Target, a bAvd-like domain-containing protein from unclassified Elusimicrobiota: MLKDLVLFQKCYDLLKWLHGLLAKYPKSERFVLAQKTENAALELIEAVIVANAALEKTPALGRANLALEKLRVWVRLGFELRYASLRQYEHAARRLDELGRLLGGWQRRFAKSAAGKDSRSADGGTR

Starting binder, a 63-residue minibinder: MMSAAELEKEDEREFMRRMKSKLRRILRRARRNGLISAVGVERWEKYFDRMEESYENDIRRLQ

The predicted pose of the binder on its target:
């Protein structure tokens, strides 16, 4: 739970920061690009919450990775359309990279734990 | 009348209020779908409350 809480807190802090950025997007984008960006952040947060509590974490961790990739796309598009400055984009990209490393580390630790338990059954046909 | 800085703080509080509401809905959906337990919901709600409390304290200190 403690490592999940660190990841959750960083996701939440990024969403809070994005709120300030997205509020400055043109009004025409508030229900399009800004909403899509916020929704991807909320999808990431939901997936982290579910993965924390789930016995089988693989589906929720998969959804978290998808949401993170959506965030990368939407943030980059906001920069390419000049709604975010280079400095803002670089800040967001660094935060997203950090989240990706934390999420990837969690996935590897869970995969090793699950393989340690269940690779006995995958060890060779009857195993 | 509220200054520009005071209007920004009020908007941020409204955003945080909305996010707390969305997070609670996420918990209820996960509970309804059998993805987390009632105890898990309680633990997450307690964490969200502490997080909100910490945020309010930080705002006061930035006065």

The site is mostly helical. One stretch of the target presents Leu5, Phe8, Gln9, Tyr12, Leu15, Lys16 and His19, and another presents Glu38, Leu42, Glu46, Ile49, Val50, Asn52 and Ala53, so hydrophobic side chains lie among charged and polar ones. The binder meets them with two helices and the connecting loop. Each candidate is made by editing the template, the best binder so far. The structures and binding effects, however plausible, are computed rather than measured.

We begin with Asp11 to Arg, Ile26 to Leu, Ile36 to Lys and Met51 to Leu. One would expect this candidate to bind much more weakly than the template. It cannot be placed reliably on the target, so we know only what was at stake: Asp11 hydrogen-bonds to the target's His19, and the other three make nonpolar contacts, Met51 with the target's Phe8 and Tyr12.

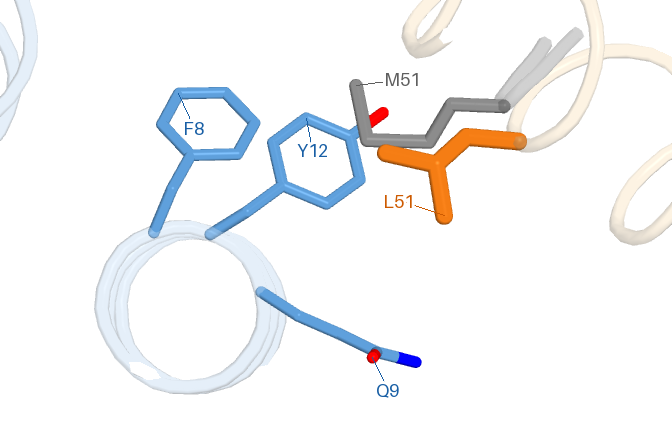
Met51 to Leu, with the old side chain in gray, the new one in orange and the target's Phe8, Gln9 and Tyr12 in blue. The close-ups each come from a single predicted structure, whose polar contacts are dashed; only those that persist from model to model count as bonds in the text.

When Leu27 to Ser, Arg29 to His, Leu35 to Val and Ile36 to Leu are introduced, predicted binding is greatly weakened. Again the pose is uncertain. Histidine is unlikely to sustain Arg29's salt bridge to the target's Glu46, and the loop edits reshape the contacts with its Val50 and Ala53, but the effects cannot be separated.

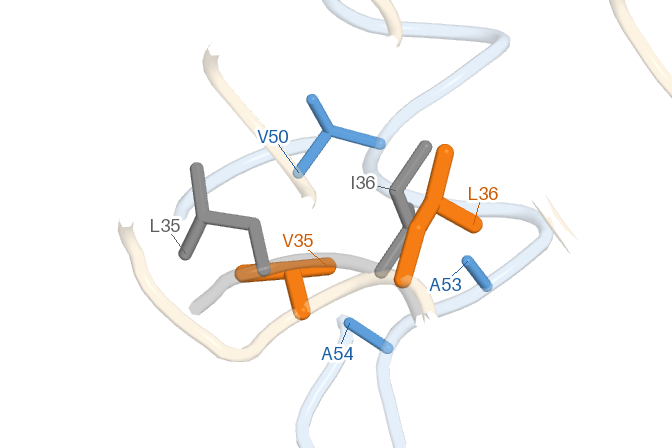
Leu35 to Val and Ile36 to Leu, beside the target's Val50, Ala53 and Ala54.

With Ile26 to Met alone, the candidate is predicted to perform better than the template. This first-helix position keeps its contacts with the target's Glu46 and Ile49 and now reaches Val50, which the binder's Leu35 gives up. A longer, unbranched side chain probably follows this surface more easily. Met26 is carried forward.

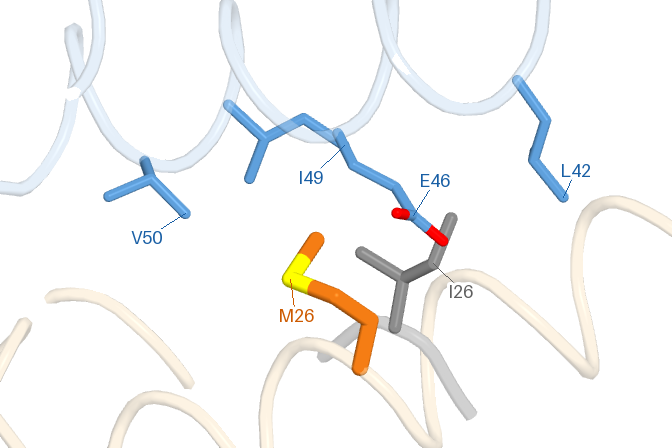
Ile26 to Met, with the target's Leu42, Glu46, Ile49 and Val50.

For Ala5 to Val, Met16 to Ala, Arg31 to Asp and Arg43 to Glu, the predicted direction of binding is downward. Met16 lies against the target's Tyr12 and Lys16, whereas alanine only grazes Tyr12. Glu43 settles against the target's Met1, and positions 5 and 31 stay off the interface. No one edit can be blamed.

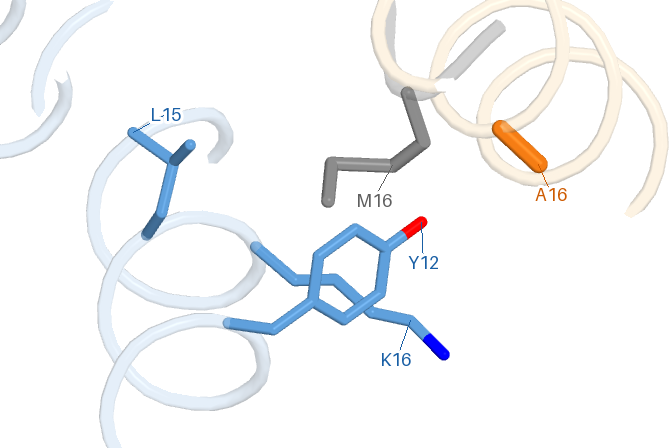
Met16 to Ala, near the target's Tyr12, Leu15 and Lys16.

Next is Phe15 to Trp, which one would expect to bind far more weakly than the template. The indole keeps the target's Leu15 and His19, adds Lys16, and hydrogen-bonds to His19 and Glu38. Meanwhile the binder's Glu12 and Met16 lose the target's Lys16, and Leu23 loses its Leu42. The larger ring may disturb this template's first helix, though the contacts hardly explain so large a drop.

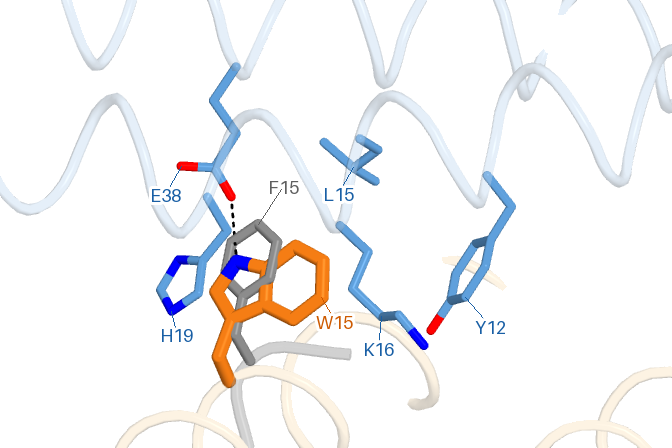
Phe15 to Trp, among the target's Tyr12, Leu15, Lys16, His19 and Glu38.

Introducing Leu35 to Tyr in the loop weakens predicted binding. Leucine only brushes the target's Ala54, and tyrosine only brushes Val50 and Ala54. The ring adds bulk without finding a real seat, but the contacts offer no clear reason for the loss.

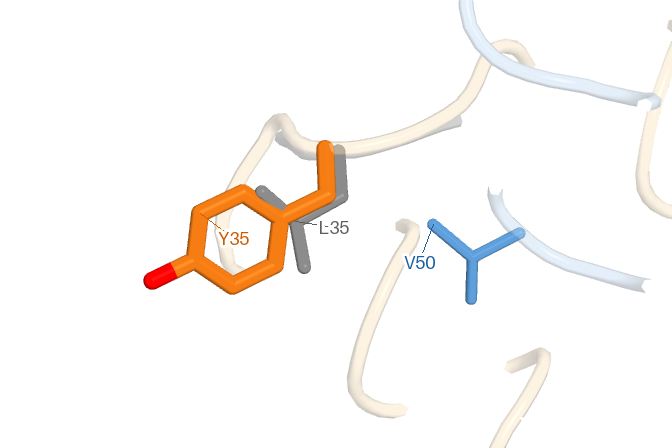
Leu35 to Tyr, next to the target's Val50.

The candidate with Phe15 to Glu, Lys20 to Arg, Leu23 to Ile and Tyr47 to Asp is predicted to perform far worse than the template. No dependable complex emerges. Two aromatic rings have become carboxylates, one facing the target's Leu15 and the other its Leu5 and Phe8. Burying charge there is probably costly, though neither edit is tested alone.

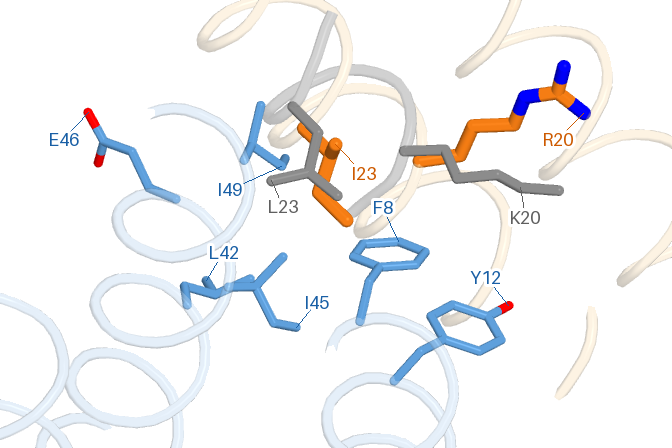
Leu23 to Ile and Lys20 to Arg, with the target's Phe8, Tyr12, Leu42, Ile45, Glu46 and Ile49.

With Trp44 to Lys and Tyr47 to Gln, both in the second helix, predicted binding moves sharply downward. In the template both rings cover the target's Leu5 and Phe8. Trp44 also reaches its Ile49 and hydrogen-bonds to Asn52, while Tyr47 hydrogen-bonds to Gln9. Without them the pose is unresolved, suggesting that this aromatic pair anchors the binder.

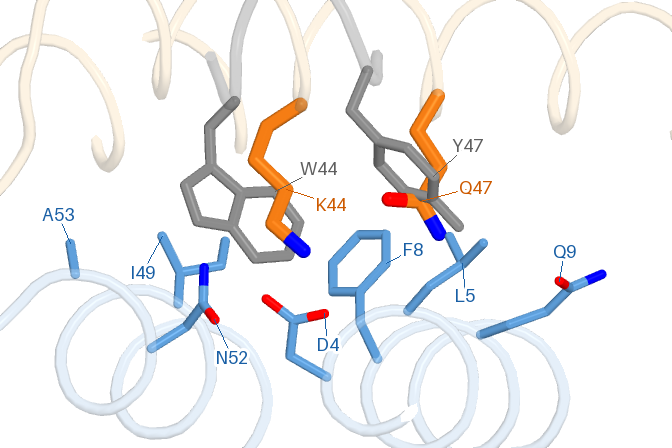
Trp44 to Lys and Tyr47 to Gln, facing the target's Leu5, Phe8, Gln9, Ile49 and Asn52.

Now Phe15 to Trp comes with Ala30 to Leu, Leu35 to Glu and Tyr55 to Glu. One would expect this candidate to bind more tightly than the template. Leu30 rests on the target's Glu46 and Val50, where alanine scarcely reached Val50. Glu35 forms a salt bridge with the target's Arg63, despite sitting near the like-charged Glu46, and Glu55 skims its Tyr12. Trp15 covers the target's Leu15, Lys16 and His19 without its earlier hydrogen bonds. Since tryptophan alone was unfavorable, either its companions outweigh it or they change how it fits. All four edits enter the template.

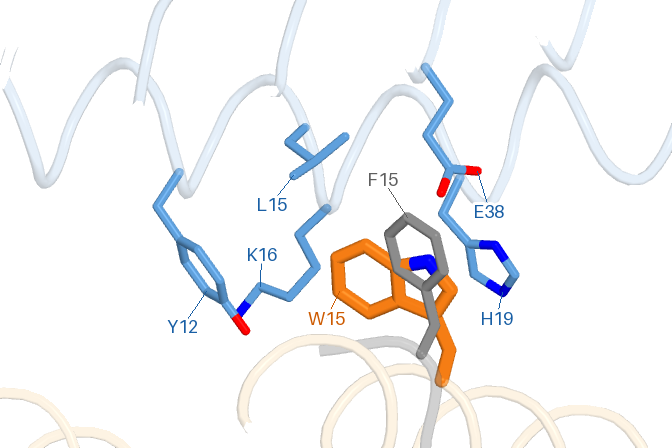
Phe15 to Trp, shown with the target's Tyr12, Leu15, Lys16, His19 and Glu38.

When Glu12 to Leu, Met16 to Ala, Arg43 to Glu and Asn57 to Arg are introduced, predicted binding improves. The edited residues do little directly: Leu12 grazes the target's Lys16 as glutamate did, Ala16 withdraws from it, Glu43 brushes its Met1, and Arg57 has no partner. Elsewhere, the binder's Glu55 and Arg18 gain salt bridges to the target's Lys16 and Glu38, respectively. Removing Glu12 may free that lysine for Glu55. Ala16 and Glu43 appeared in a losing candidate earlier, so the company they keep seems to matter. All four are kept.

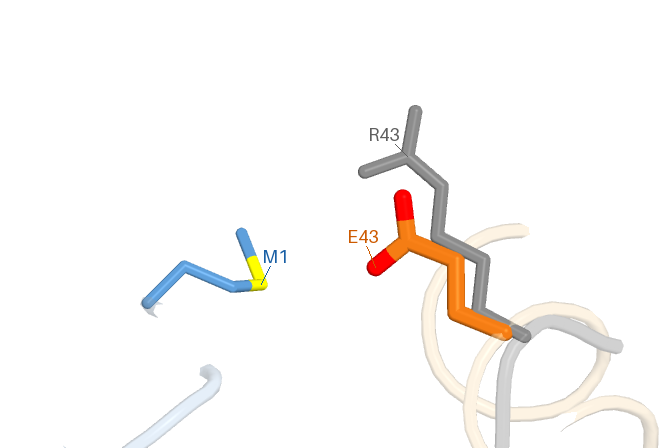
Arg43 to Glu, beside the target's Met1.

With Met19 to Asn, Met26 to Gln, Leu27 to Met and Phe48 to Leu, the candidate is predicted to perform much worse than the template. Met27 holds the target's Ile49 as leucine did, but the others loosen: Asn19 from the target's Leu15 and Leu42, Gln26 from Glu46, and Leu48 from Phe8. Polar or smaller side chains probably leave this largely hydrophobic surface poorly covered.

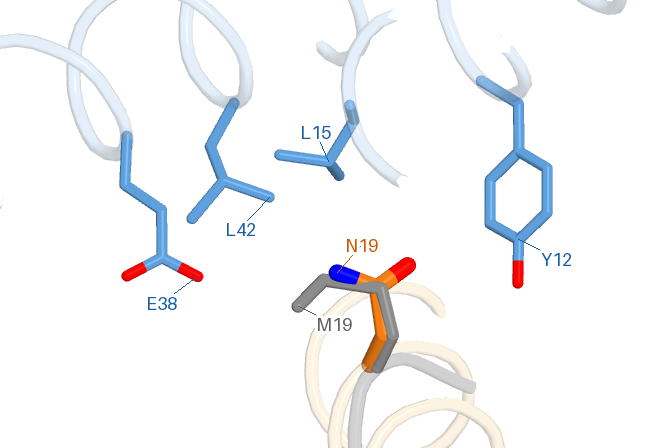
Met19 to Asn, with the target's Tyr12, Leu15, Glu38 and Leu42.

For Asp11 to His, predicted binding moves in neither direction. Aspartate's hydrogen bond to the target's His19 disappears, as does the salt bridge from the binder's Arg18 to the target's Glu38. These polar contacts at the edge seem to contribute little, perhaps because water replaces them easily. Asp11 stays.

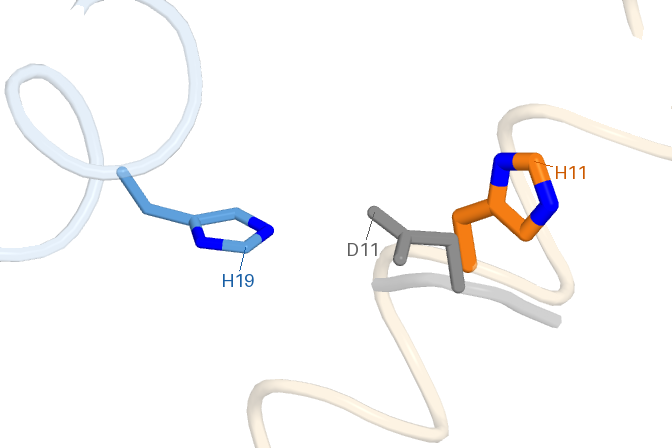
Asp11 to His, opposite the target's His19.

One would expect the candidate with Ala5 to Val and Glu52 to Ala to bind more tightly than the template. Neither position has a lasting contact with the target before or after, and the binder's Met19 actually loses the target's Leu42, so the contacts do not explain the gain. An effect on the binder's own helices is possible. Both edits are carried forward.

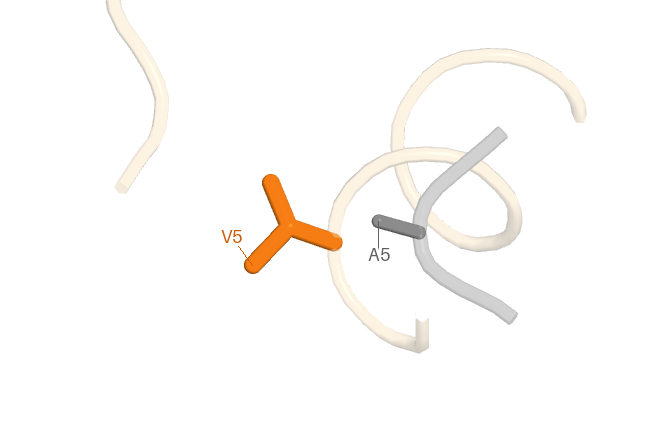
Ala5 to Val, with no target residue close enough to be drawn.

Introducing Lys20 to Ala, Glu43 to Ile, Phe48 to Ser and Glu55 to Met weakens predicted binding. Lys20 and Glu55 both hydrogen-bond to the target's Tyr12, and their replacements do not. Met55 still leans on the target's Lys16 but cannot form the salt bridge. Ile43 leaves the target's Met1 and Leu2, and Ser48 hardly reaches its Phe8. Any of these losses could contribute.

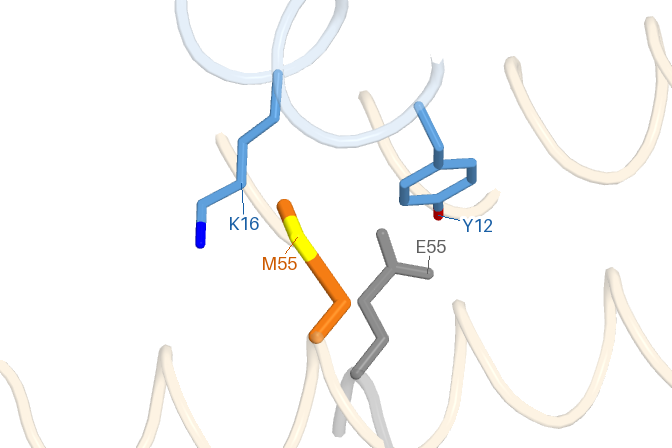
Glu55 to Met, near the target's Tyr12 and Lys16.

With Glu43 to Lys, the candidate is predicted to perform on par with the template. Glutamate hydrogen-bonds to the backbone of the target's Met1 and touches Leu2, whereas lysine only skims Met1. Even a charge reversal is tolerated, so this hold on the target's N-terminus appears dispensable. Glu43 remains.

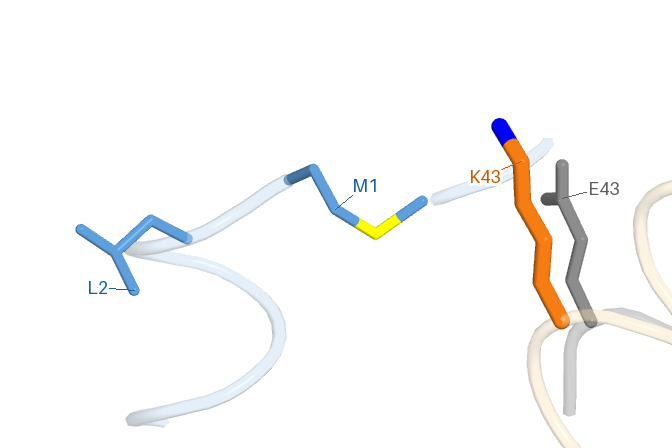
Glu43 to Lys, by the target's Met1 and Leu2.

For Leu12 to Glu with Glu55 to Pro, the predicted direction is steeply downward. Position 12 gives up only a glancing contact with the target's His19. Pro55 loses the hydrogen bond to the target's Tyr12 and the salt bridge to Lys16, and the binder's Lys20 lets go of that tyrosine too. Proline lacks a backbone amide hydrogen and may also distort the second helix.

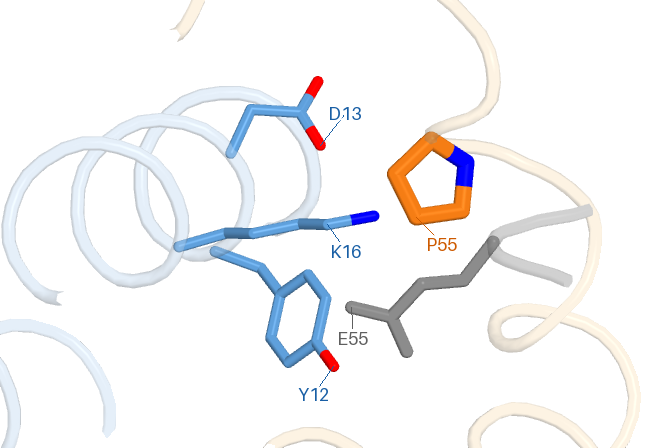
Glu55 to Pro, with the old binder laid onto the new pose, beside the target's Tyr12, Asp13 and Lys16.

The next candidate carries Trp15 to Ile, Met26 to Ile, Arg28 to Lys and Phe48 to Ile, and one would expect it to bind more weakly than the template. Where tryptophan spans the target's Tyr12, Leu15, Lys16 and His19, isoleucine keeps only His19. Ile48 no longer reaches the target's Phe8. Ile26 has the same partners as methionine, and position 28 stays clear of the target. The lost ring contacts are the likeliest cause, though reversing the earlier edit at 26 may add to it.

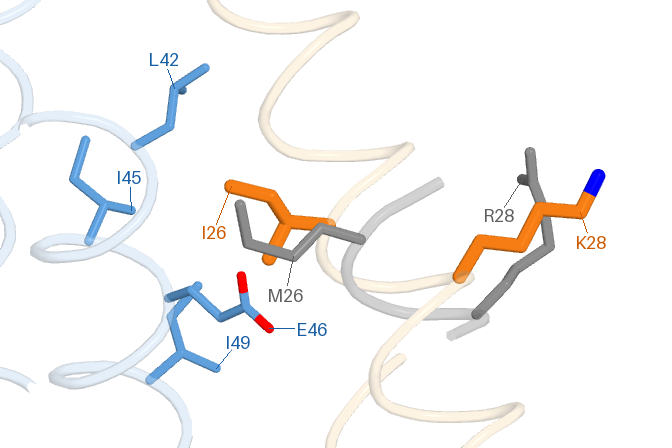
Met26 to Ile and Arg28 to Lys, with the target's Leu42, Ile45, Glu46 and Ile49.

When Lys20 to Arg, Leu23 to Val, Leu30 to Ile and Ile36 to Thr are introduced, predicted binding is greatly weakened. Arg20 fails to keep the hydrogen bond to the target's Tyr12, and the shorter Val23 falls away from the same ring. Ile30 loses the target's Glu46, while Thr36 spreads from its Ala53 to Val50 and Ala54. Modest-looking edits thus loosen the grip on that tyrosine, which may be the main cost.

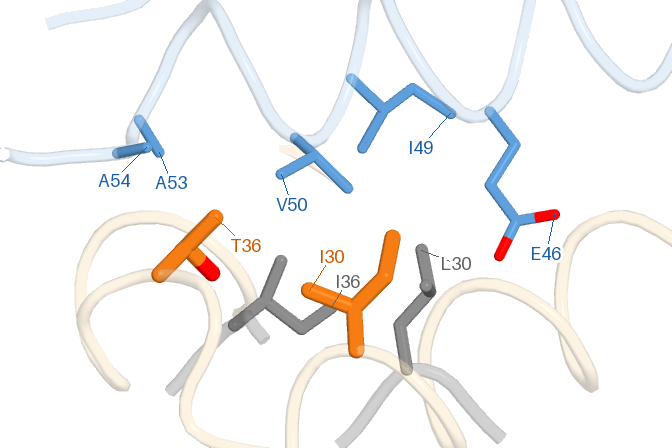
Leu30 to Ile and Ile36 to Thr, against the target's Glu46, Ile49, Val50, Ala53 and Ala54.

With Glu35 to Leu, the candidate is predicted to perform on par with the template. Leucine keeps the contact with the target's Val50 and sheds both the attraction to Arg63 and the repulsion from Glu46. The two may roughly cancel, which suggests that Glu35 was not the source of the earlier gain. The template keeps Glu35.

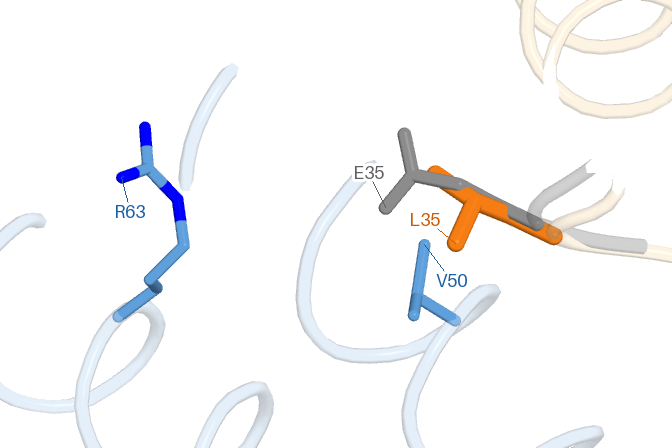
Glu35 to Leu, near the target's Val50 and Arg63.

The best design is therefore the template reached with Ala5 to Val and Glu52 to Ala. It has a confidently modelled interface and is predicted to bind far better than the starting binder.

Final binder: MMSAVELEKEDLREWARRMKSKLRRMLRRLRRNGEISAVGVEEWEKYFDRMAESEERDIRRLQ

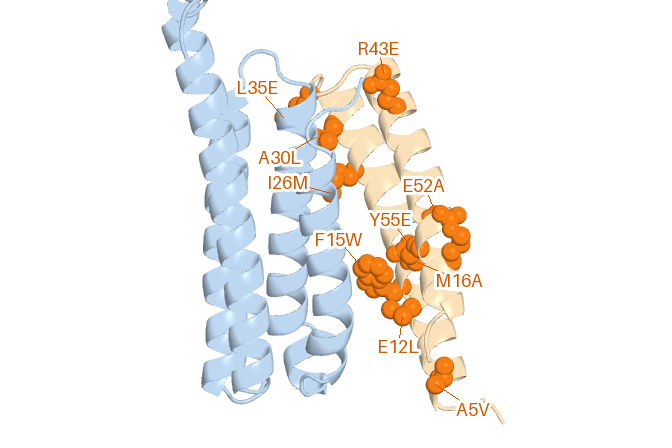
The whole final complex, with the target in pale blue, the binder in pale orange and the side chains that differ from the start as orange spheres.

The predictions favor a broad hydrophobic face, with the binder's aromatic Trp44, Tyr47 and Phe48, alongside Met51, around the target's Phe8. On the first helix they favor long nonpolar side chains: Met19 against the target's Leu15, Leu23 against its Tyr12, and Met26, Leu27 and Leu30 along its Leu42, Glu46, Ile49 and Val50. Methionine at 26 is the only gain traced to a single edit. Position 15 seems to need a ring, with tryptophan favored only in combination with other edits.

Among the polar contacts, the predictions favor keeping the binder's Lys20 and Glu55 on the target's Tyr12, with Glu55 also pairing with Lys16. The polar contacts of binder positions 11, 35 and 43 look optional. They argue against shrinking the hydrophobic face or making it polar, against tyrosine at 35, and against proline at 55, though most of these warnings rest on edits made in groups.